The target is an HTH LytTR-type domain-containing protein from Cytophagales.

Target sequence: MNYSNQQNQTIVLKSGKQIRQFYVDQILYVSTSAYVSSIHLANTNKTESFSILLKNLEELLEPYGFVRINRNELINMKYFKKLQEKQKRVVVLQNDQELMISHRKMSSIRQFLRSYI

Starting nanobody, numbered sequentially along the chain: QVQLVESGGGLVQAGGSLRLSCAASRRGAIVVIIAWFRQAPGKEREFVAKINLIADITTYGDSVKGRFTISRDKGKNTVYLQMDSLKPEDTAVYYCAASESGDLSNSPSVMDYWGQGTQVTVSS

Here is the predicted structure of the unmutated complex.
Amino acid sequence: MNYSNQQNQTIVLKSGKQIRQFYVDQILYVSTSAYVSSIHLANTNKTESFSILLKNLEELLEPYGFVRINRNELINMKYFKKLQEKQKRVVVLQNDQELMISHRKMSSIRQFLRSYI
Amino acid sequence: QVQLVESGGGLVQAGGSLRLSCAASRRGAIVVIIAWFRQAPGKEREFVAKINLIADITTYGDSVKGRFTISRDKGKNTVYLQMDSLKPEDTAVYYCAASESGDLSNSPSVMDYWGQGTQVTVSS
């Protein structure tokens, strides 16, 4: 994955009549509940929701270094801070938010992180 | 446990160049940051440069910006510090450090592992 490709890159999301453009590096992570995906913005408390399946957002964002960590969440690895594995398996983001890693995803996340040196 | 071994230090004339190497070995540890710090006699450790291995971002201390370059060689588990246009003020012990966290702070306190240091002496 190539995180340097995020600079000045944009995506366009459509939900009904709404069209919304994001710079990729604005996105901290994506979460989903039922058929609604929520875009969590970096450096704000704001979230924007769209009727778009997480699978489709994963395909769109994966080239920019987003990684699926469980059934419901896709994170921007640019904002990865650390991995905690002691008592629960979580990714900590730069804003100190903790998101659970599913057991099935743990091996691929570790492999991803170890490929960088 | 991460072990870091620095090499490439020595004596050089002002205006010259040196390249430091930091060989990293890990056993199951995830390393997010590799950084260089330096310490002159009677002074505190000073941040020199770091590379975030996950975000692929480099950061430099103000005193070395434009003269020093941090880089890595993925095939050899090695991070380099190219030091150009050296000044007597650059004389210090240079330390390689590593962190399992991508904390944005440039403080030595966020580093989890340290090498032994290599001496760089710049003569006028």

Nothing here is measured in a lab: every structure and every outcome is a computer prediction.

## Mutant 1: V31M and I54P

Is there any binding benefit from V31M with I54P?

Prediction: None. The pair is a major liability.

In the starting design, CDR2's Ile54 rests against the target's Phe80, Leu113 and Tyr116, while CDR1's Val31 has no stable contact. The mutant cannot be placed reliably, so contacts cannot tell us which mutation is responsible.

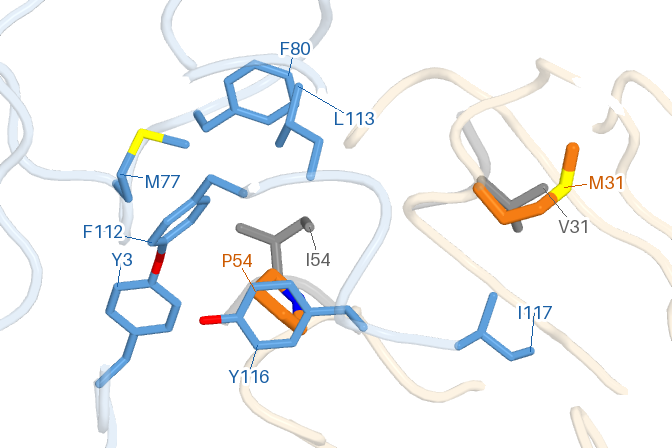
I54P and V31M overlaid on the earlier pose near target Phe80, Leu113 and Tyr116, with old side chains gray, new ones orange and target residues blue. In every panel, a dashed line is a polar contact in that particular model; the text follows the consensus of the predictions, so the two can differ.

## Mutant 2: S101Y and L104H

Would you expect S101Y and L104H to help the nanobody engage the target?

Prediction: No, they should hinder engagement.

In CDR3, Ser101 lies against target Lys82 and Leu104 against target Gln94. Adding bulk at one and polarity at the other may unsettle the loop, but the mutant's pose is too uncertain to say.

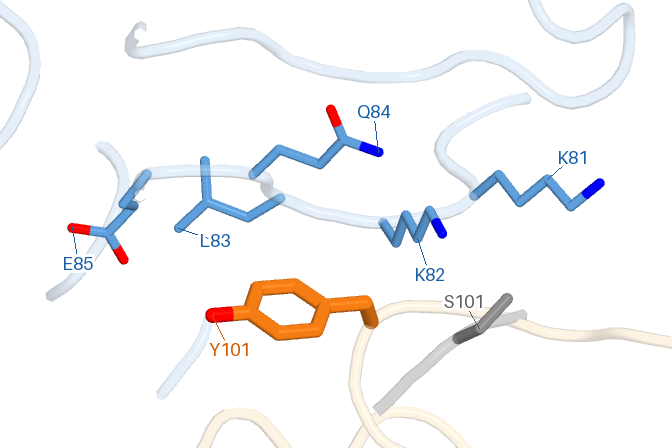
S101Y overlaid on the earlier pose beside target Lys81 and Lys82.

## Mutant 3: I30A and L53K

Is binding diminished in the I30A/L53K mutant?

Prediction: Yes, greatly diminished.

CDR1's Ile30 touches target Leu113, and CDR2's Leu53 touches target Ile117. No trustworthy pose emerges once one is shortened and the other charged, plausibly because both hydrophobic pairings suffer.

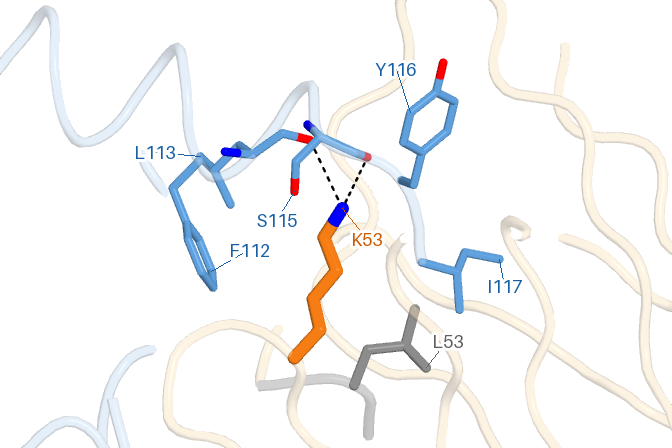
L53K near target Tyr116 and Ile117.

## Mutant 4: I30R and I34L

Do I30R and I34L bring any binding benefit?

Prediction: No, they come at a heavy cost.

These CDR1 isoleucines meet target Leu113 and Ile117, respectively, and the mutant finds no convincing placement. Arginine is a poor partner for leucine, though the subtler reshaping at 34 could also matter.

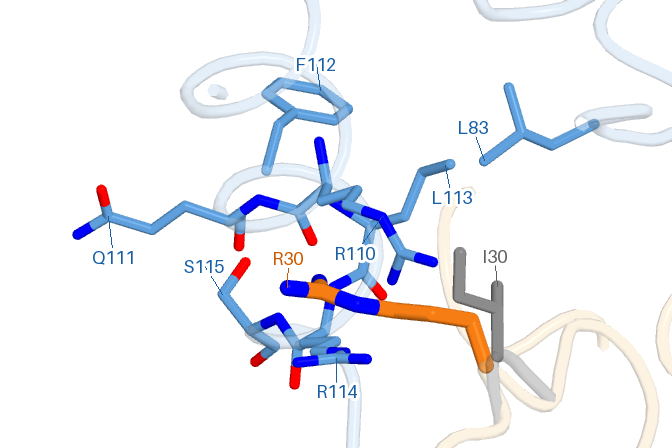
I30R overlaid on the earlier pose near target Arg110, Leu113 and Arg114.

## Mutant 5: G28T and S101T

Should G28T and S101T help engagement?

Prediction: No, engagement seems unaffected.

The backbone of CDR1's Gly28 hydrogen-bonds to target Arg114, which Thr28 only grazes. Thr101 keeps serine's contact with target Lys82. The nanobody's Arg27 and Ile57 newly reach target Ile117 and Lys78, perhaps offsetting the lost bond. The starting design remains the current lead.

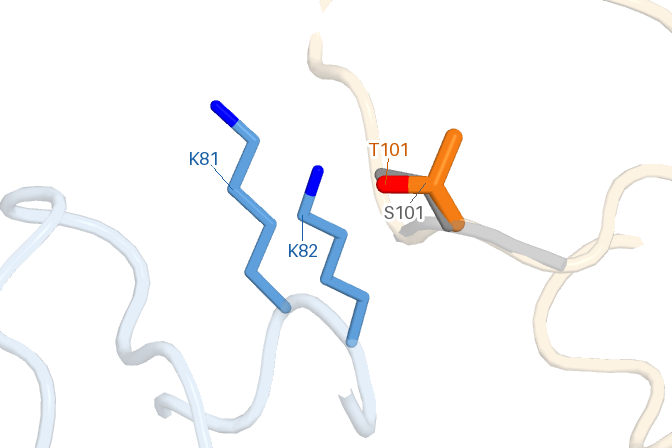
S101T beside target Lys81 and Lys82.

## Mutant 6: I57E and D103S

Do I57E and D103S diminish binding?

Prediction: No, they enhance it.

CDR2's Ile57 has no lasting contact in the current lead, whereas Glu57 forms a salt bridge with target Lys78. In CDR3, Ser103 gives up aspartate's salt bridge with target Lys81 and merely brushes it. The new charge pair may be better placed than the old, although neither mutation is tested alone. Both carry forward into the current lead.

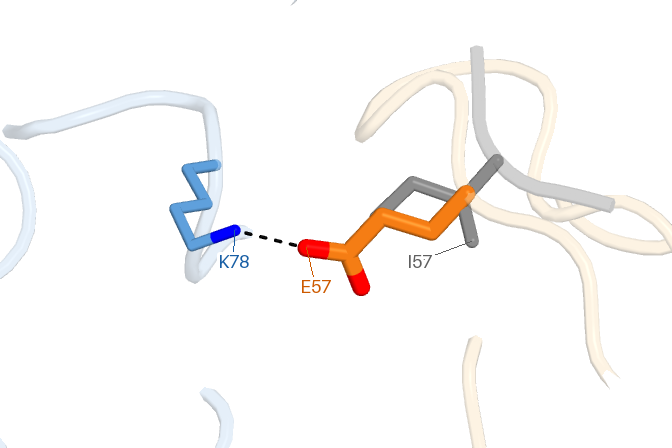
I57E beside target Lys78.

## Mutant 7: I54P and S101E

Any binding benefit from I54P with S101E?

Prediction: Yes, a clear benefit.

Glu101 lies against target Lys81 and Lys82, forming a salt bridge with the latter. Pro54 keeps Ile54's contacts with target Met77 and Leu113 but drops Phe80 and Tyr116. The pose shifts, bringing the nanobody's Ala55, Glu57 and Arg72 against target Met77, Lys78 and Tyr116, respectively.

Charge pairing and a stiffer CDR2 could both contribute. I54P also appears in mutant 1, so its company evidently matters. Both mutations join the current lead.

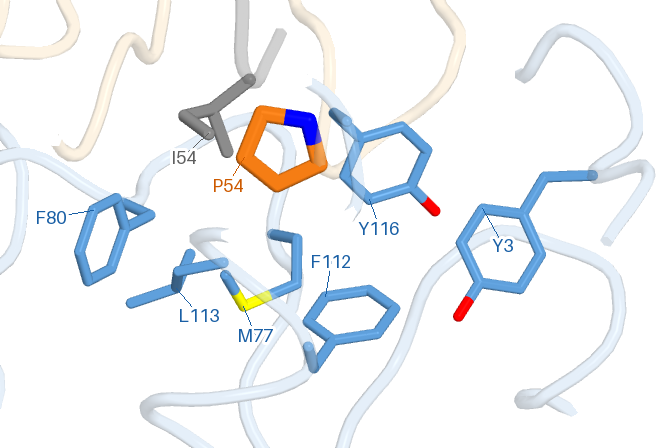
I54P among target Met77, Phe80, Leu113 and Tyr116.

## Mutant 8: A29R and G102D

Would you expect A29R and G102D to improve engagement?

Prediction: No, they should hinder it severely.

CDR1's position 29 makes no consistent contact either way. CDR3's Asp102 preserves glycine's backbone hydrogen bonds to target Lys81 and Gln94. Further off, the nanobody's Gly28 and Pro54 gain target Arg110 and Phe80, but CDR2 loses its packing against target Met77 and Lys78, which may explain part of the drop.

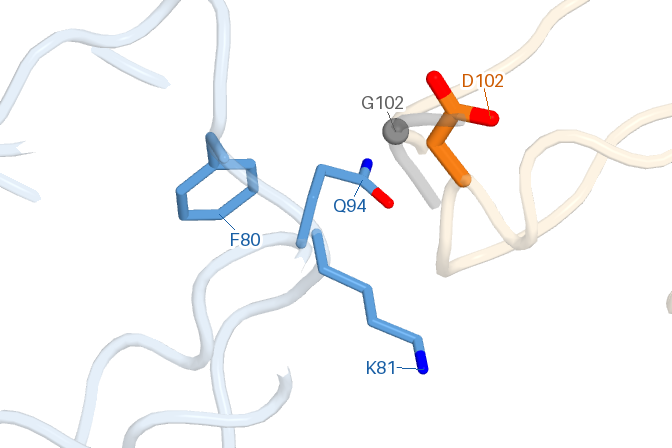
G102D near target Phe80, Lys81 and Gln94.

## Mutant 9: V31M and G102D

Is binding diminished by V31M with G102D?

Prediction: Yes, sharply.

Met31 reaches target Ile117, which valine does not, and Asp102 again keeps the backbone bonds. The nanobody's Pro54 gains target Phe80, while its Ala55 and Leu104 lose target Met77 and Tyr79. Both G102D mutants fare badly, suggesting that the loop needs glycine's flexibility, but V31M has also appeared only in losing pairs.

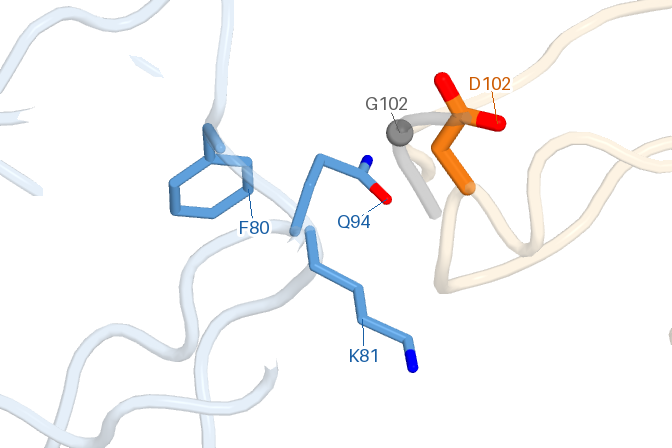
G102D beside target Lys81 and Gln94.

## Mutant 10: P54S and A55V

Is there a binding benefit from P54S and A55V?

Prediction: None. They are a serious liability.

Pro54 and Ala55 both sit against target Met77, with proline also touching target Leu113. The mutant has no dependable pose. Serine may be too polar or flexible here, or branched valine too bulky.

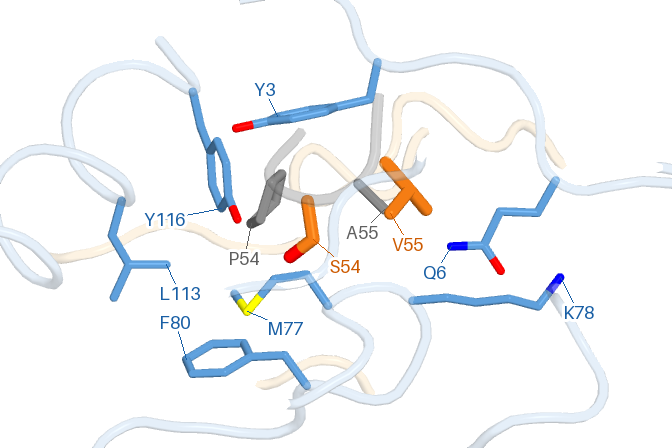
P54S and A55V near target Met77, Lys78 and Leu113.

## Mutant 11: P54W and E57W

Should P54W and E57W help the nanobody engage?

Prediction: No, they should get in the way.

In a shifted pose, Trp54 reaches a broad hydrophobic cluster on the target, including Val67, Met77, Phe80, Val91 and Ile109. Trp57 still touches target Lys78 but cannot form the salt bridge. The nanobody's Leu53 loses target Tyr116, while its Arg26 gains a hydrogen bond to target Leu113's backbone. The extra burial apparently fails to repay the losses.

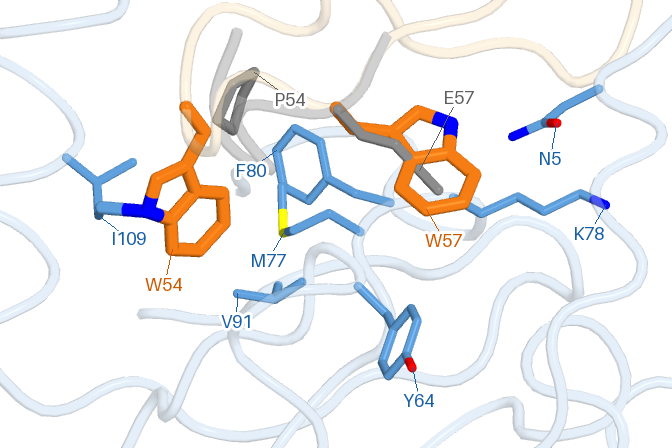
P54W and E57W near target Met77, Lys78, Phe80 and Val91, with the old binder overlaid on the new pose.

## Mutant 12: R27H and P54L

Is binding diminished in the R27H/P54L mutant?

Prediction: Yes, it is diminished.

CDR1's position 27 has no persistent contact before or after. Leu54 keeps target Leu113 and trades Met77 for Phe80 and Tyr116. The pose moves, separating the nanobody's Ile30, Leu53 and Ala55 from target Arg114, Tyr116 and Met77. Proline's value may lie in positioning its neighbors.

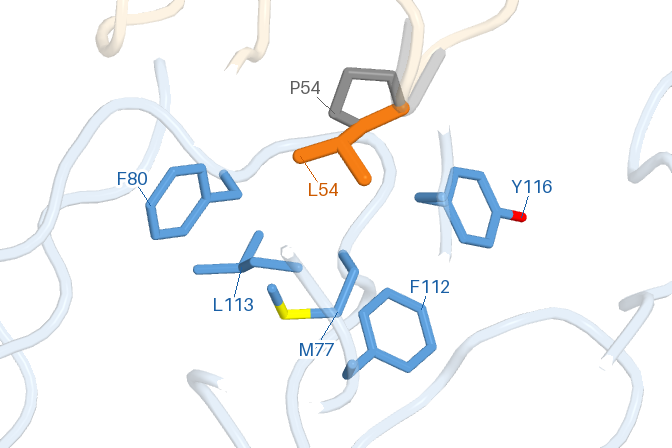
P54L near target Phe80, Leu113 and Tyr116, with the old binder overlaid on the new pose.

## Mutant 13: V32I and L104F

Any binding benefit from V32I and L104F?

Prediction: No benefit, no harm.

In CDR1, Ile32 meets target Phe80 just as valine does. Phe104 keeps leucine's contacts with target Tyr79 and Gln94 and adds Lys78, while the nanobody's Glu57 stops packing against that lysine. Both sites seem to tolerate a somewhat larger hydrophobic group. The current lead is unchanged.

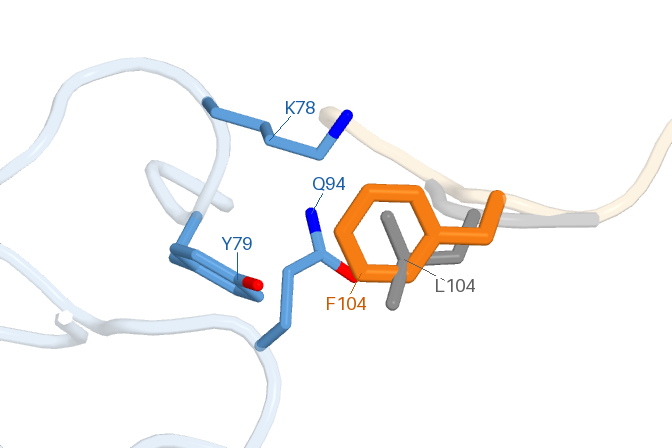
L104F beside target Lys78, Tyr79 and Gln94.

## Mutant 14: P54M and T58I

Would you expect P54M and T58I to aid engagement?

Prediction: No, they should hinder it badly.

Met54 adds target Phe80 and Tyr116 to proline's contacts. Nearby in CDR2, Thr58 only skims target Asn5, whereas Ile58 rests on target Tyr3. The nanobody's Ile30 loses target Arg114, but the contacts hardly explain so large a drop.

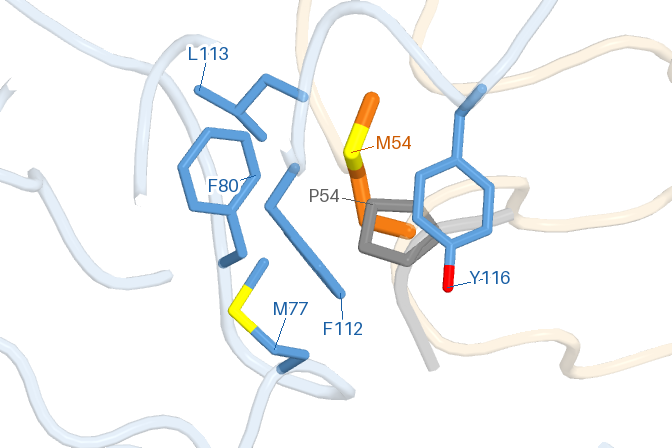
P54M among target Met77, Phe80, Leu113 and Tyr116.

## Mutant 15: A29W and A55Q

Do A29W and A55Q diminish binding?

Prediction: Yes, drastically.

Ala29 has no regular target partner, while Ala55 nestles against target Met77. With both enlarged, the pose becomes unreliable. As with A55V, crowding at 55 is possible, though tryptophan could also distort CDR1.

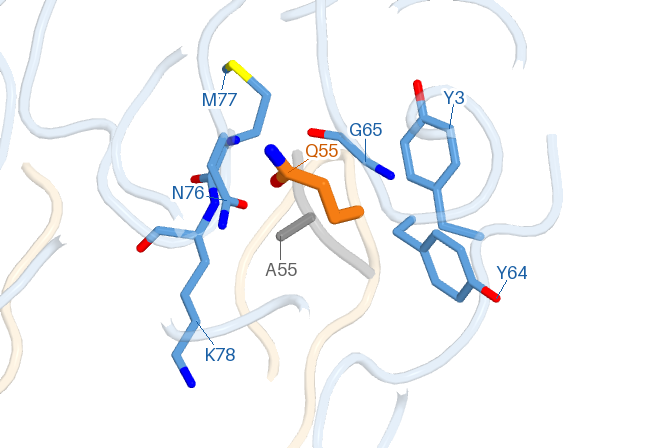
A55Q overlaid on the earlier pose near target Met77 and Lys78.

## Mutant 16: G28M and L104A

Does binding benefit from G28M and L104A?

Prediction: No, it suffers heavily.

Gly28 supplies the backbone bond to target Arg114, and Leu104 covers target Tyr79 and Gln94. The mutant settles into no credible pose. Mutant 5 tolerates threonine at 28, so suspicion falls on methionine's length or alanine's reduced packing surface.

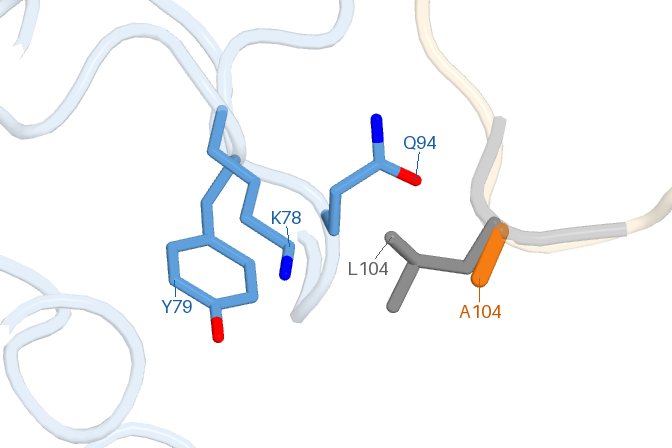
L104A overlaid on the earlier pose near target Tyr79 and Gln94.

## Mutant 17: R26I and N52Y

Should R26I and N52Y help engagement?

Prediction: No, they should hinder it greatly.

In CDR1, Ile26 leans on target Ile117, which arginine scarcely reaches. In CDR2, Tyr52 keeps asparagine's hydrogen bond to target Lys78's backbone and adds bonds to Phe80's backbone and Gln94. But the pose shifts: the nanobody's Ile30 trades target Arg114 for Arg110, and its Leu53 and Pro54 lose target Tyr116 and Met77. The new bonds seem to come at the expense of packing.

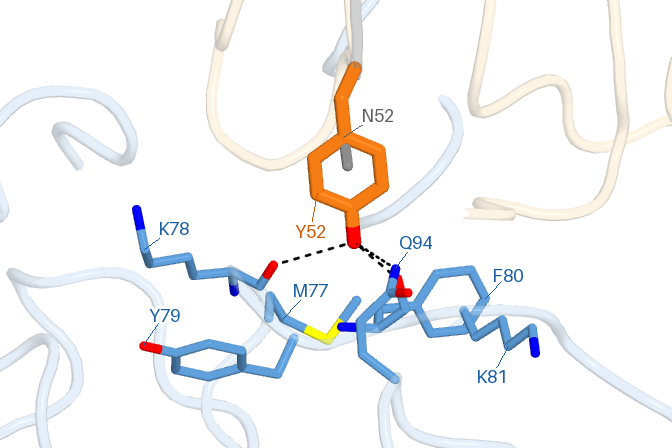
N52Y near target Lys78, Phe80 and Gln94, with the old binder overlaid on the new pose.

## What this target wants

The best design is mutant 7, carrying I54P, I57E, S101E and D103S. It is predicted to bind far better than the starting nanobody, with moderate confidence in the modelled interface.

Final sequence: QVQLVESGGGLVQAGGSLRLSCAASRRGAIVVIIAWFRQAPGKEREFVAKINLPADETTYGDSVKGRFTISRDKGKNTVYLQMDSLKPEDTAVYYCAASEEGSLSNSPSVMDYWGQGTQVTVSS

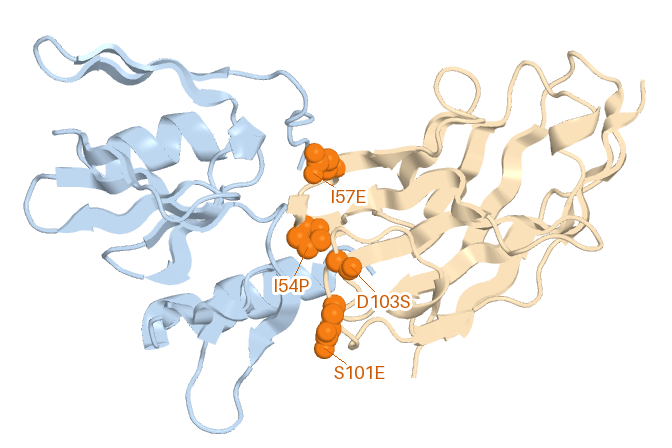
The whole final complex, with the target pale blue, the nanobody pale orange and side chains that differ from the start as orange spheres.

Because mutations come in pairs, single-position lessons are inferences. The predictions favor hydrophobic side chains at nanobody positions 30, 32, 34 and 53, covering the target's Phe80, Leu113, Tyr116 and Ile117. They favor compact Pro54 and Ala55 against target Met77, and leucine or phenylalanine at 104 against target Tyr79.

The favored polar contacts are glutamates at 57 and 101, paired with target Lys78 and Lys82, and hydrogen bonds from the nanobody's Asn52, Gly28 and Gly102. The salt bridge from position 103 appears dispensable.

The predictions argue against shrinking or charging the hydrophobic residues, enlarging positions 52 or 55, replacing Pro54 once it is in place, or putting aspartate at 102. Extra contacts are a poor guide here, especially when they pull neighboring residues off the target.